The target was the Ner winged helix-turn-helix DNA-binding domain-containing protein from Eubacteriales.

Target sequence: MGKSDSTGKGMKPEEIRAAMYLNRVKLKDIANDAGVSIGRIHQVIYKIGRNKGYRIRPYIAKAIGKTVEEVWPDETNKESGEACQRACL

Starting antibody Fv, numbered sequentially along each chain: VH: QVQLVQSGGGLVQPGGSLRVSCAASGFKFRNFSMDWVRQAPGKGFEWVGRSGGKLDGYTTEYAASVRGRFTISRHTSEDLLYLELNTVKTEDTAVYFCARLFVLDDDDDGIGYVIEIWGQGTMVTVSS VL: DIQMTQSPSSVSASVGDRVIITCRASQGINSFLAWYQQKPGRAPRLLIYDADLLDSGVPSRFSGRGSGTEFTLTINSLQPEDFATYYCQQGRGSSLTFGGGTKVEIK

Predicted starting complex, target first:
């Protein structure tokens, strides 16, 4: 594995927020689409608390034109979680 | 600016019916899970039921104590949540709150529910 | 249903006191525990969710701890506006259940 391993890196919170800016998407737009609070979207992006938001992550990824795997690569290796599989598209 | 404003309620005789309403504003109502929760005078809270939002697959669920007697529904174009109380009993006397939920979920722990926002409450009194 | 046992049922305290309220679940609820404050004639207000996360705008004198079956709410340096009834709520699964409440009264 070389120094430029770009596959499976995912996105840092600041990169997610930058992608939101470029896609003209606000936290409230994602919150409304998923039916959760704005604070909950913020917490999932910034990894606050112990709850990872597996049913919420697909809405964030969709909002920035990414797959869940591109944003959080460890999540696409799970064989469960209908929300992850369905919401990515 | 998210608000839940309730109306309806009042006095009803045992065996009767009434409807309480909850007007939502400041959010995309159809996507959010919404609960009814009640508090009898001087008592704690009892969950009544849920009108599921997007993450819940839009299902409706009821507590055993009210199943078959109460109906939860929405008027989605008007952003209204309804609770219809039918065949009421004196033990249904309570303040009824509508509530907006959000969902907590985790890999191995499953799903959790939190009441984030409560309406102001509507008193229902069942008395002869 | 998961039963929530809350103690004490009431506490008399003075401004500046530390108040500790406990909830016990009849079975494991992981961290799916919330705390609410209710003043007479009013709707509850969310204080803490997921056992230890403060809701927006809640003063830092409120804190939560616990996981599994044992949970606490602590009010450090009680203020006049904190005299109220406090409820825990488990949210694991579809149905919600609540503790019996703790009335915090002025001494």
């Amino acid at each position: 594995m070389g120094k430029s391993d770009s596959t499976g890196k995912g996105m840092k919170p600041e990169e997610i927020r930058a992608a939101m800016y470029l896609n003209r998407v606000k936290l409230k737009d994602i919150a409304n689409d998923a039916g959760v609070s704005i604070g909950r979207i913020h917490q999932v992006i910034y990894k606050i608390g112990r709850n990872k938001g597996y049913r919420i992550r697909p809405y964030i990824a969709k909002a920035i034109g990414k797959t869940v795997e591109e944003v959080w690569p460890d999540e696409t290796n799970k064989e469960s979680g209908e929300a992850c599989q369905r919401a990515c598209l | 600016q998210v608000q839940l404003v309730q109306s309806g309620g009042g006095l009803v005789q045992p065996g009767g019916s009434l409807r309480v309403s909850c007007a939502a504003s400041g959010f995309k109502f159809r996507n959010f899970s919404m609960d009814w929760v009640r508090q009898a005078p001087g008592k704690g809270f009892e969950w009544v039921g849920r009108s599921g939002g997007k993450l819940d697959g839009y299902t409706t669920e009821y507590a055993a104590s009210v199943r078959g007697r109460f109906t939860i529904s929405r008027h989605t174009s008007e952003d209204l949540l309804y609770l219809e109380l039918n065949t009421v009993k004196t033990e249904d006397t309570a303040v009824y709150f509508c509530a907006r939920l959000f969902v907590l979920d985790d890999d191995d722990d499953g799903i959790g529910y939190v009441i984030e926002i409560w309406g102001q409450g509507t008193m229902v009194t069942v008395s002869s | 249903d998961i039963q929530m046992t809350q103690s004490p049922s009431s506490v008399s305290a003075s401004v500046g006191d530390r108040v500790i309220i406990t909830c016990r679940a009849s079975q494991g609820i992981n961290s799916f525990l919330a705390w609410y404050q209710q003043k007479p004639g009013r709707a509850p207000r969310l204080l803490i969710y997921d056992a230890d996360l403060l809701d927006s705008g809640v003063p830092s004198r409120f804190s939560g701890r616990g996981s599994g079956t044992e949970f606490t709410l602590t009010i450090n340096s009680l203020q006049p506006e904190d005299f109220a009834t406090y409820y825990c709520q488990q949210g694991r699964g579809s149905s919600l259940t609540f503790g019996g409440g703790t009335k915090v009264e002025i001494k």

All structures and binding effects described here were computed rather than measured.

## Design 1: VH D107S

The VH D107S variant was predicted to bring neither gain nor loss in binding. Aspartate and serine at this CDR-H3 position both rested against target Y54, suggesting that the contact did not need a negative charge. The starting antibody remained the current lead.

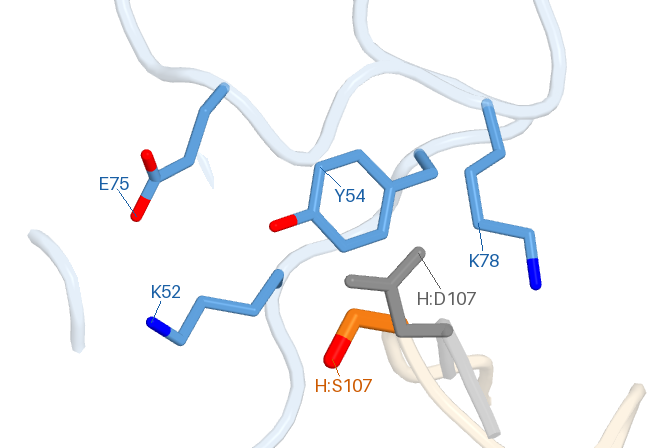
VH D107S near target K52 and Y54, with the old side chain gray, the new one orange and target residues blue. Only one of the repeated predictions is pictured each time, with dashes for its possible hydrogen bonds; the text goes by what most predictions agree on, which may be fewer bonds.

## Design 2: VH F102M+D105F+I111Y

With VH F102M+D105F+I111Y, predicted binding fell sharply. In the current lead's CDR-H3, F102 lay against target R40, I111 lay against target R55, and D105 hydrogen-bonded to target N51 and the backbone of G53 through R55. The variant could not be placed reliably on the target, and no single substitution could be blamed. All three were discarded.

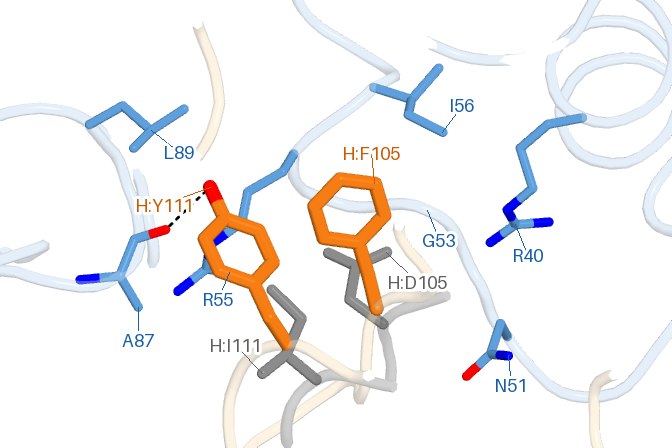
VH D105F+I111Y near target R40, N51, G53 and R55.

## Design 3: VH L55A

VH L55A was a large loss for predicted binding. This CDR-H2 leucine had packed against target R55 and Y59, and with alanine the complex had no dependable modelled arrangement. A methyl group was probably too small to cover that surface, so leucine stayed.

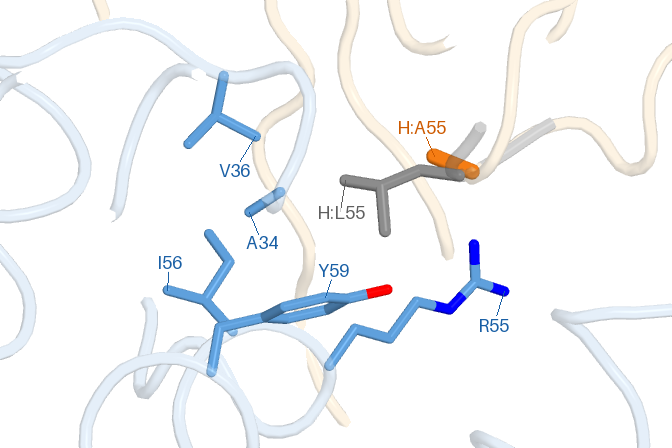
VH L55A near target R55 and Y59.

## Design 4: VH D108Q

The VH D108Q variant was predicted to bind better and became the current lead. The CDR-H3 aspartate had made no lasting target contact, and glutamine only grazed target K78. So faint a contact hardly explained the gain, although removing one charge from a run of five aspartates may have helped the loop settle.

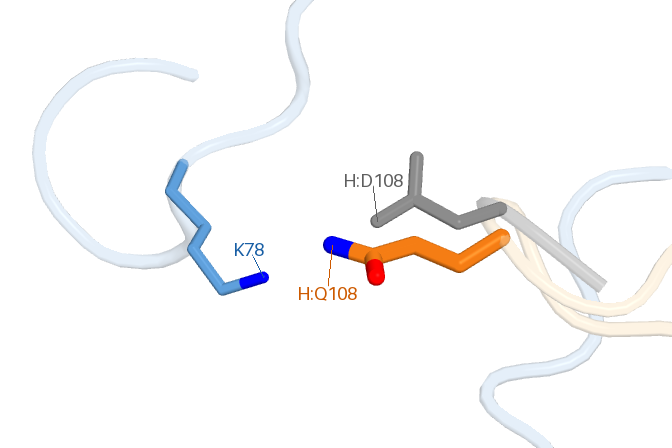
VH D108Q near target K78.

## Design 5: VH D105N+D109P and VL F32Y

Combining VH D105N+D109P with VL F32Y improved predicted binding, and all three were carried forward. In the current lead, VH D105 had formed a salt bridge with target R40 and hydrogen bonds to N51 and the G53–R55 backbone. Asparagine engaged only target N51, while neighboring VH D106 moved against target G53.

VH P109 packed on target R55, where aspartate had made no stable contact, although VH I111 lost its hold there. In CDR-L1, VL Y32 hydrogen-bonded to target N51, which phenylalanine, lacking a hydroxyl, had only brushed. The credit could not be divided among the three.

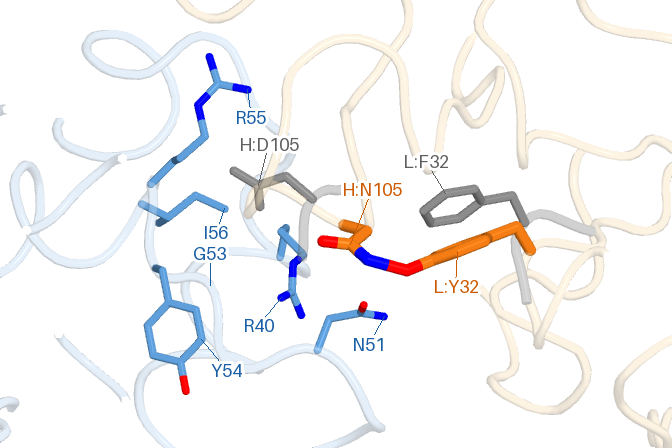
VH D105N and VL F32Y near target R40, N51 and G53 through R55.

## Design 6: VH F102L+D106F+P109I

VH F102L+D106F+P109I was a severe loss for modelled binding and was rejected. VH F102 had covered target V36, S37 and R40, whereas leucine reached only R40. VH D106 had hydrogen-bonded to the backbone of target G53 and Y54, which a phenyl ring cannot do, and VH I109 scarcely reached target R55. Losing the backbone bonds was a plausible cause, but it was not tested alone.

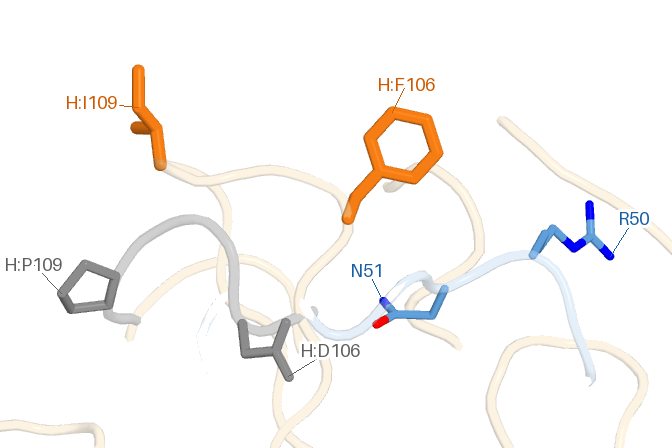
VH D106F+P109I near target R50 and N51, with the old binder laid onto the new pose.

## Design 7: VH N31S

The VH N31S variant was predicted to bind far worse and was dropped. Serine at this CDR-H1 position kept asparagine's hydrogen bonds to the backbone of target N32 and D33, and VH K28 even gained a salt bridge with target D33. The contacts did not account for the loss.

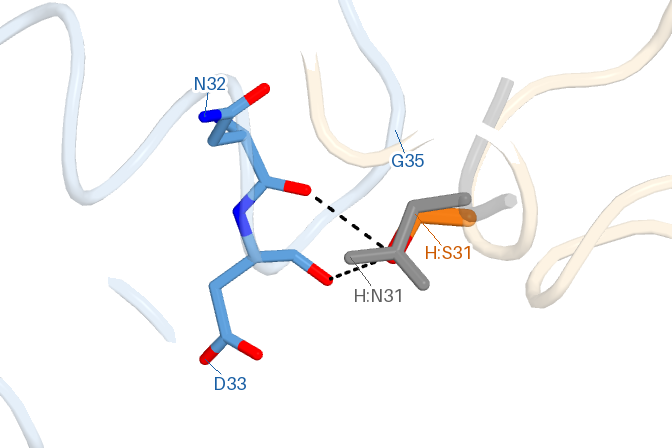
VH N31S near target N32, D33 and G35.

## Design 8: VH F102D

Introducing VH F102D strengthened predicted binding, giving a new current lead. Phenylalanine had simply packed against target V36, S37 and R40. Aspartate stayed against the last two and hydrogen-bonded to both the side chain and backbone of S37. A carboxylate probably suited this spot because it could accept those bonds beside a positively charged arginine. Meanwhile, VH V103 took over the packing on target V36, and VH I111 and the backbone of VH Q108 engaged target R55.

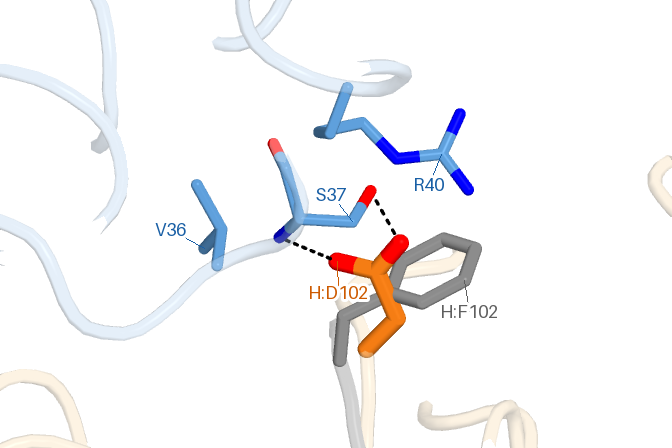
VH F102D near target V36, S37 and R40.

## Design 9: VH Q108K

VH Q108K was essentially neutral for predicted binding and was not adopted. The backbone hydrogen bond from position 108 to target R55 disappeared, and lysine found no lasting partner. That bond therefore seemed dispensable, and the earlier gain here may have owed more to removing aspartate than to adding glutamine.

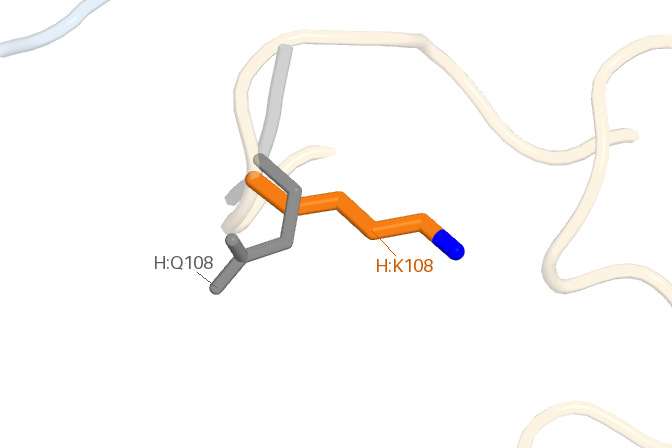
VH Q108K, with no target residue close enough to be drawn.

## Design 10: VH P109D

The VH P109D variant, which restored the original aspartate, showed no real change in predicted binding. Proline by now only skimmed target R55, and aspartate made no stable contact, while VH D106 gained backbone-to-backbone bonds with target K52 and G53. Proline was retained, though it appeared to contribute little in this background.

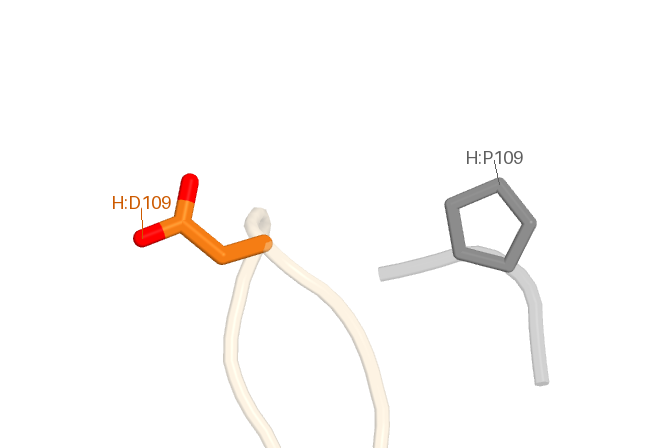
VH P109D, with the old binder laid onto the new pose and no target residue close enough to be drawn.

## Design 11: VH N31H+L55A+N105L

With VH N31H+L55A+N105L, predicted binding dropped steeply, and the current lead stood. Histidine kept the bonds to the backbone of target N32 and D33, and position 105 made only glancing contact before and after. Alanine gave up leucine's packing on target Y59, and adjacent VH K54 lost both its contact with Y59 and its bond to the D33 backbone. Design 3 suggested that L55A could have been enough, though the other substitutions may have contributed.

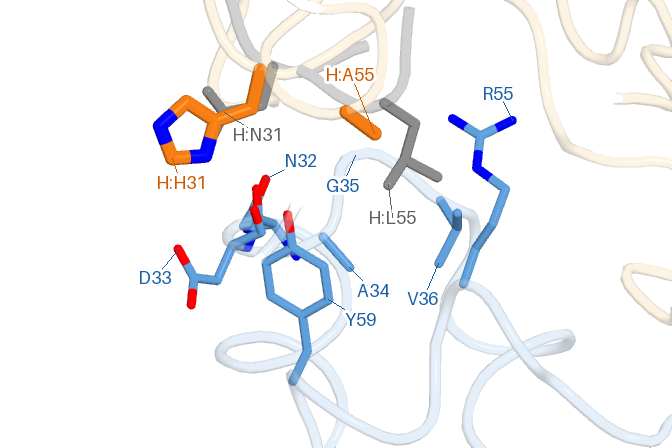
VH N31H+L55A near target N32, D33, R55 and Y59.

## Design 12: VH F27Y

VH F27Y left predicted binding about the same and was not kept. Either ring at this CDR-H1 position lay just within reach of target N32, and the added hydroxyl found no partner on the target.

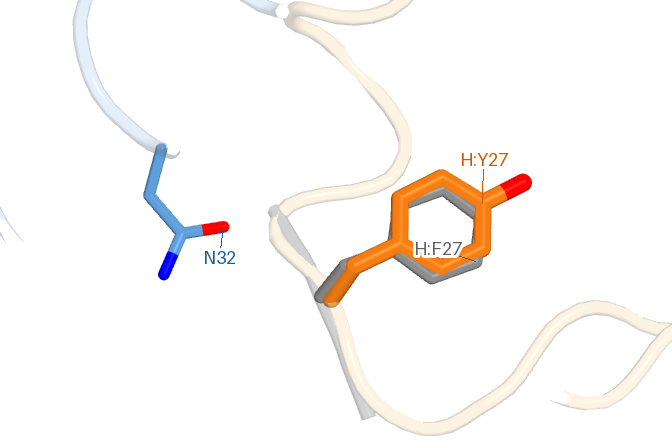
VH F27Y near target N32.

## Design 13: VH E116Y

The VH E116Y variant was predicted to bind worse and was set aside. Tyrosine at this CDR-H3 position packed against target S37, which glutamate had only brushed, but VH D106 lost its hydrogen bonds to the backbone of target Y54 and R55. The bulky ring may have shifted the loop, trading those bonds for less useful packing.

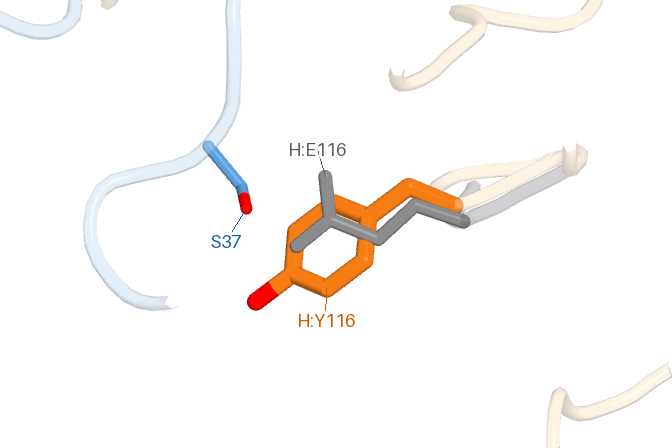
VH E116Y near target S37.

## Design 14: VH L55D

Substituting VH L55D greatly weakened predicted binding, so leucine was kept. Packing on target Y59 gave way to a hydrogen bond with it, the backbone at VH position 55 bonded to target R55, and VH D56 gained a salt bridge with that arginine. Several CDR-H3 contacts with R55 were lost, however. Together with the alanine result, this suggested that the site needed nonpolar bulk, which polar bonds could not replace.

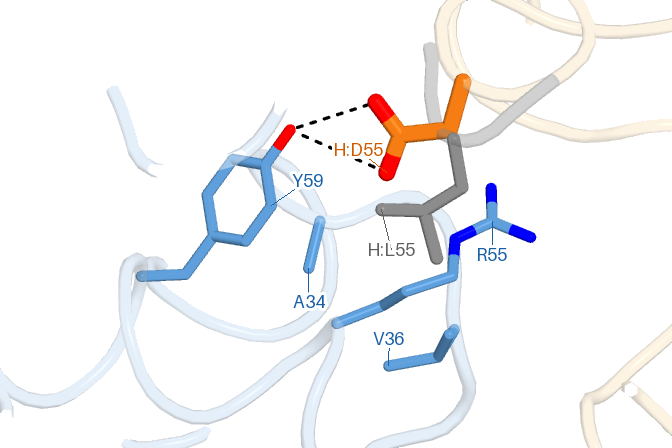
VH L55D near target R55 and Y59.

## Design 15: VH P109Q

VH P109Q made no appreciable difference to predicted binding and was not adopted. Glutamine, like proline, only grazed target R55, and the backbone bond to that arginine passed from VH Q108 to VH D107. Position 109 again appeared tolerant.

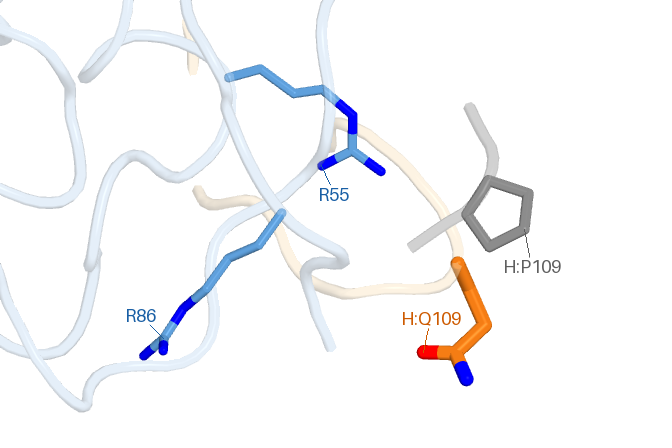
VH P109Q near target R55 and R86.

## What the predictions favored

Design 8 was the best overall, carrying VH F102D+D105N+D108Q+D109P and VL F32Y. It was predicted to bind far better than the starting antibody, with a confidently modelled interface.

Final sequence: VH: QVQLVQSGGGLVQPGGSLRVSCAASGFKFRNFSMDWVRQAPGKGFEWVGRSGGKLDGYTTEYAASVRGRFTISRHTSEDLLYLELNTVKTEDTAVYFCARLDVLNDDQPGIGYVIEIWGQGTMVTVSS VL: DIQMTQSPSSVSASVGDRVIITCRASQGINSYLAWYQQKPGRAPRLLIYDADLLDSGVPSRFSGRGSGTEFTLTINSLQPEDFATYYCQQGRGSSLTFGGGTKVEIK

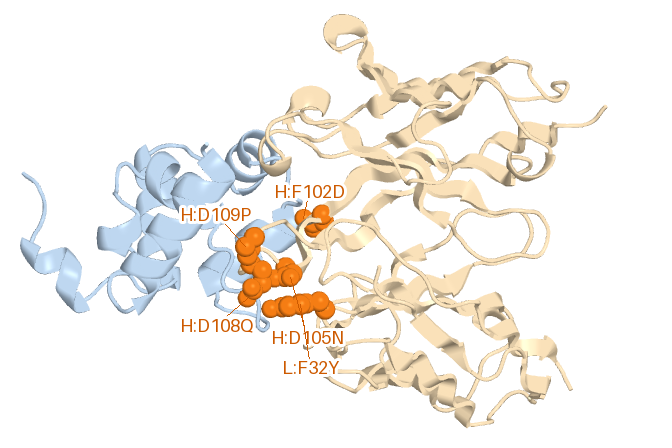
The final complex, with the target pale blue, the binder pale orange and side chains that differ from the start as orange spheres.

The predictions favored a largely polar interface with a few nonpolar supports. Single substitutions argued most clearly for leucine at VH 55 against target Y59, aspartate at VH 102 beside target S37 and R40, and asparagine at VH 31 against the backbone of target N32 and D33.

Other contacts in the final model were not tested individually. VH D106 hydrogen-bonded to the target's G53–R55 backbone, VH F32 and V103 packed on target V36, and VH I111 packed on target R55. Salt bridges joined VH K54 to target D33, and VL D50 and D52 to target R50.

VH positions 27, 107 and 109 tolerated the single substitutions tried, and VH 108 did better with glutamine than aspartate, with lysine a match for glutamine. The predictions disfavored a small or acidic side chain at VH 55, serine at VH 31 and tyrosine at VH 116, and they urged caution with changes that disturbed the hold of CDR-H3 on the target's backbone.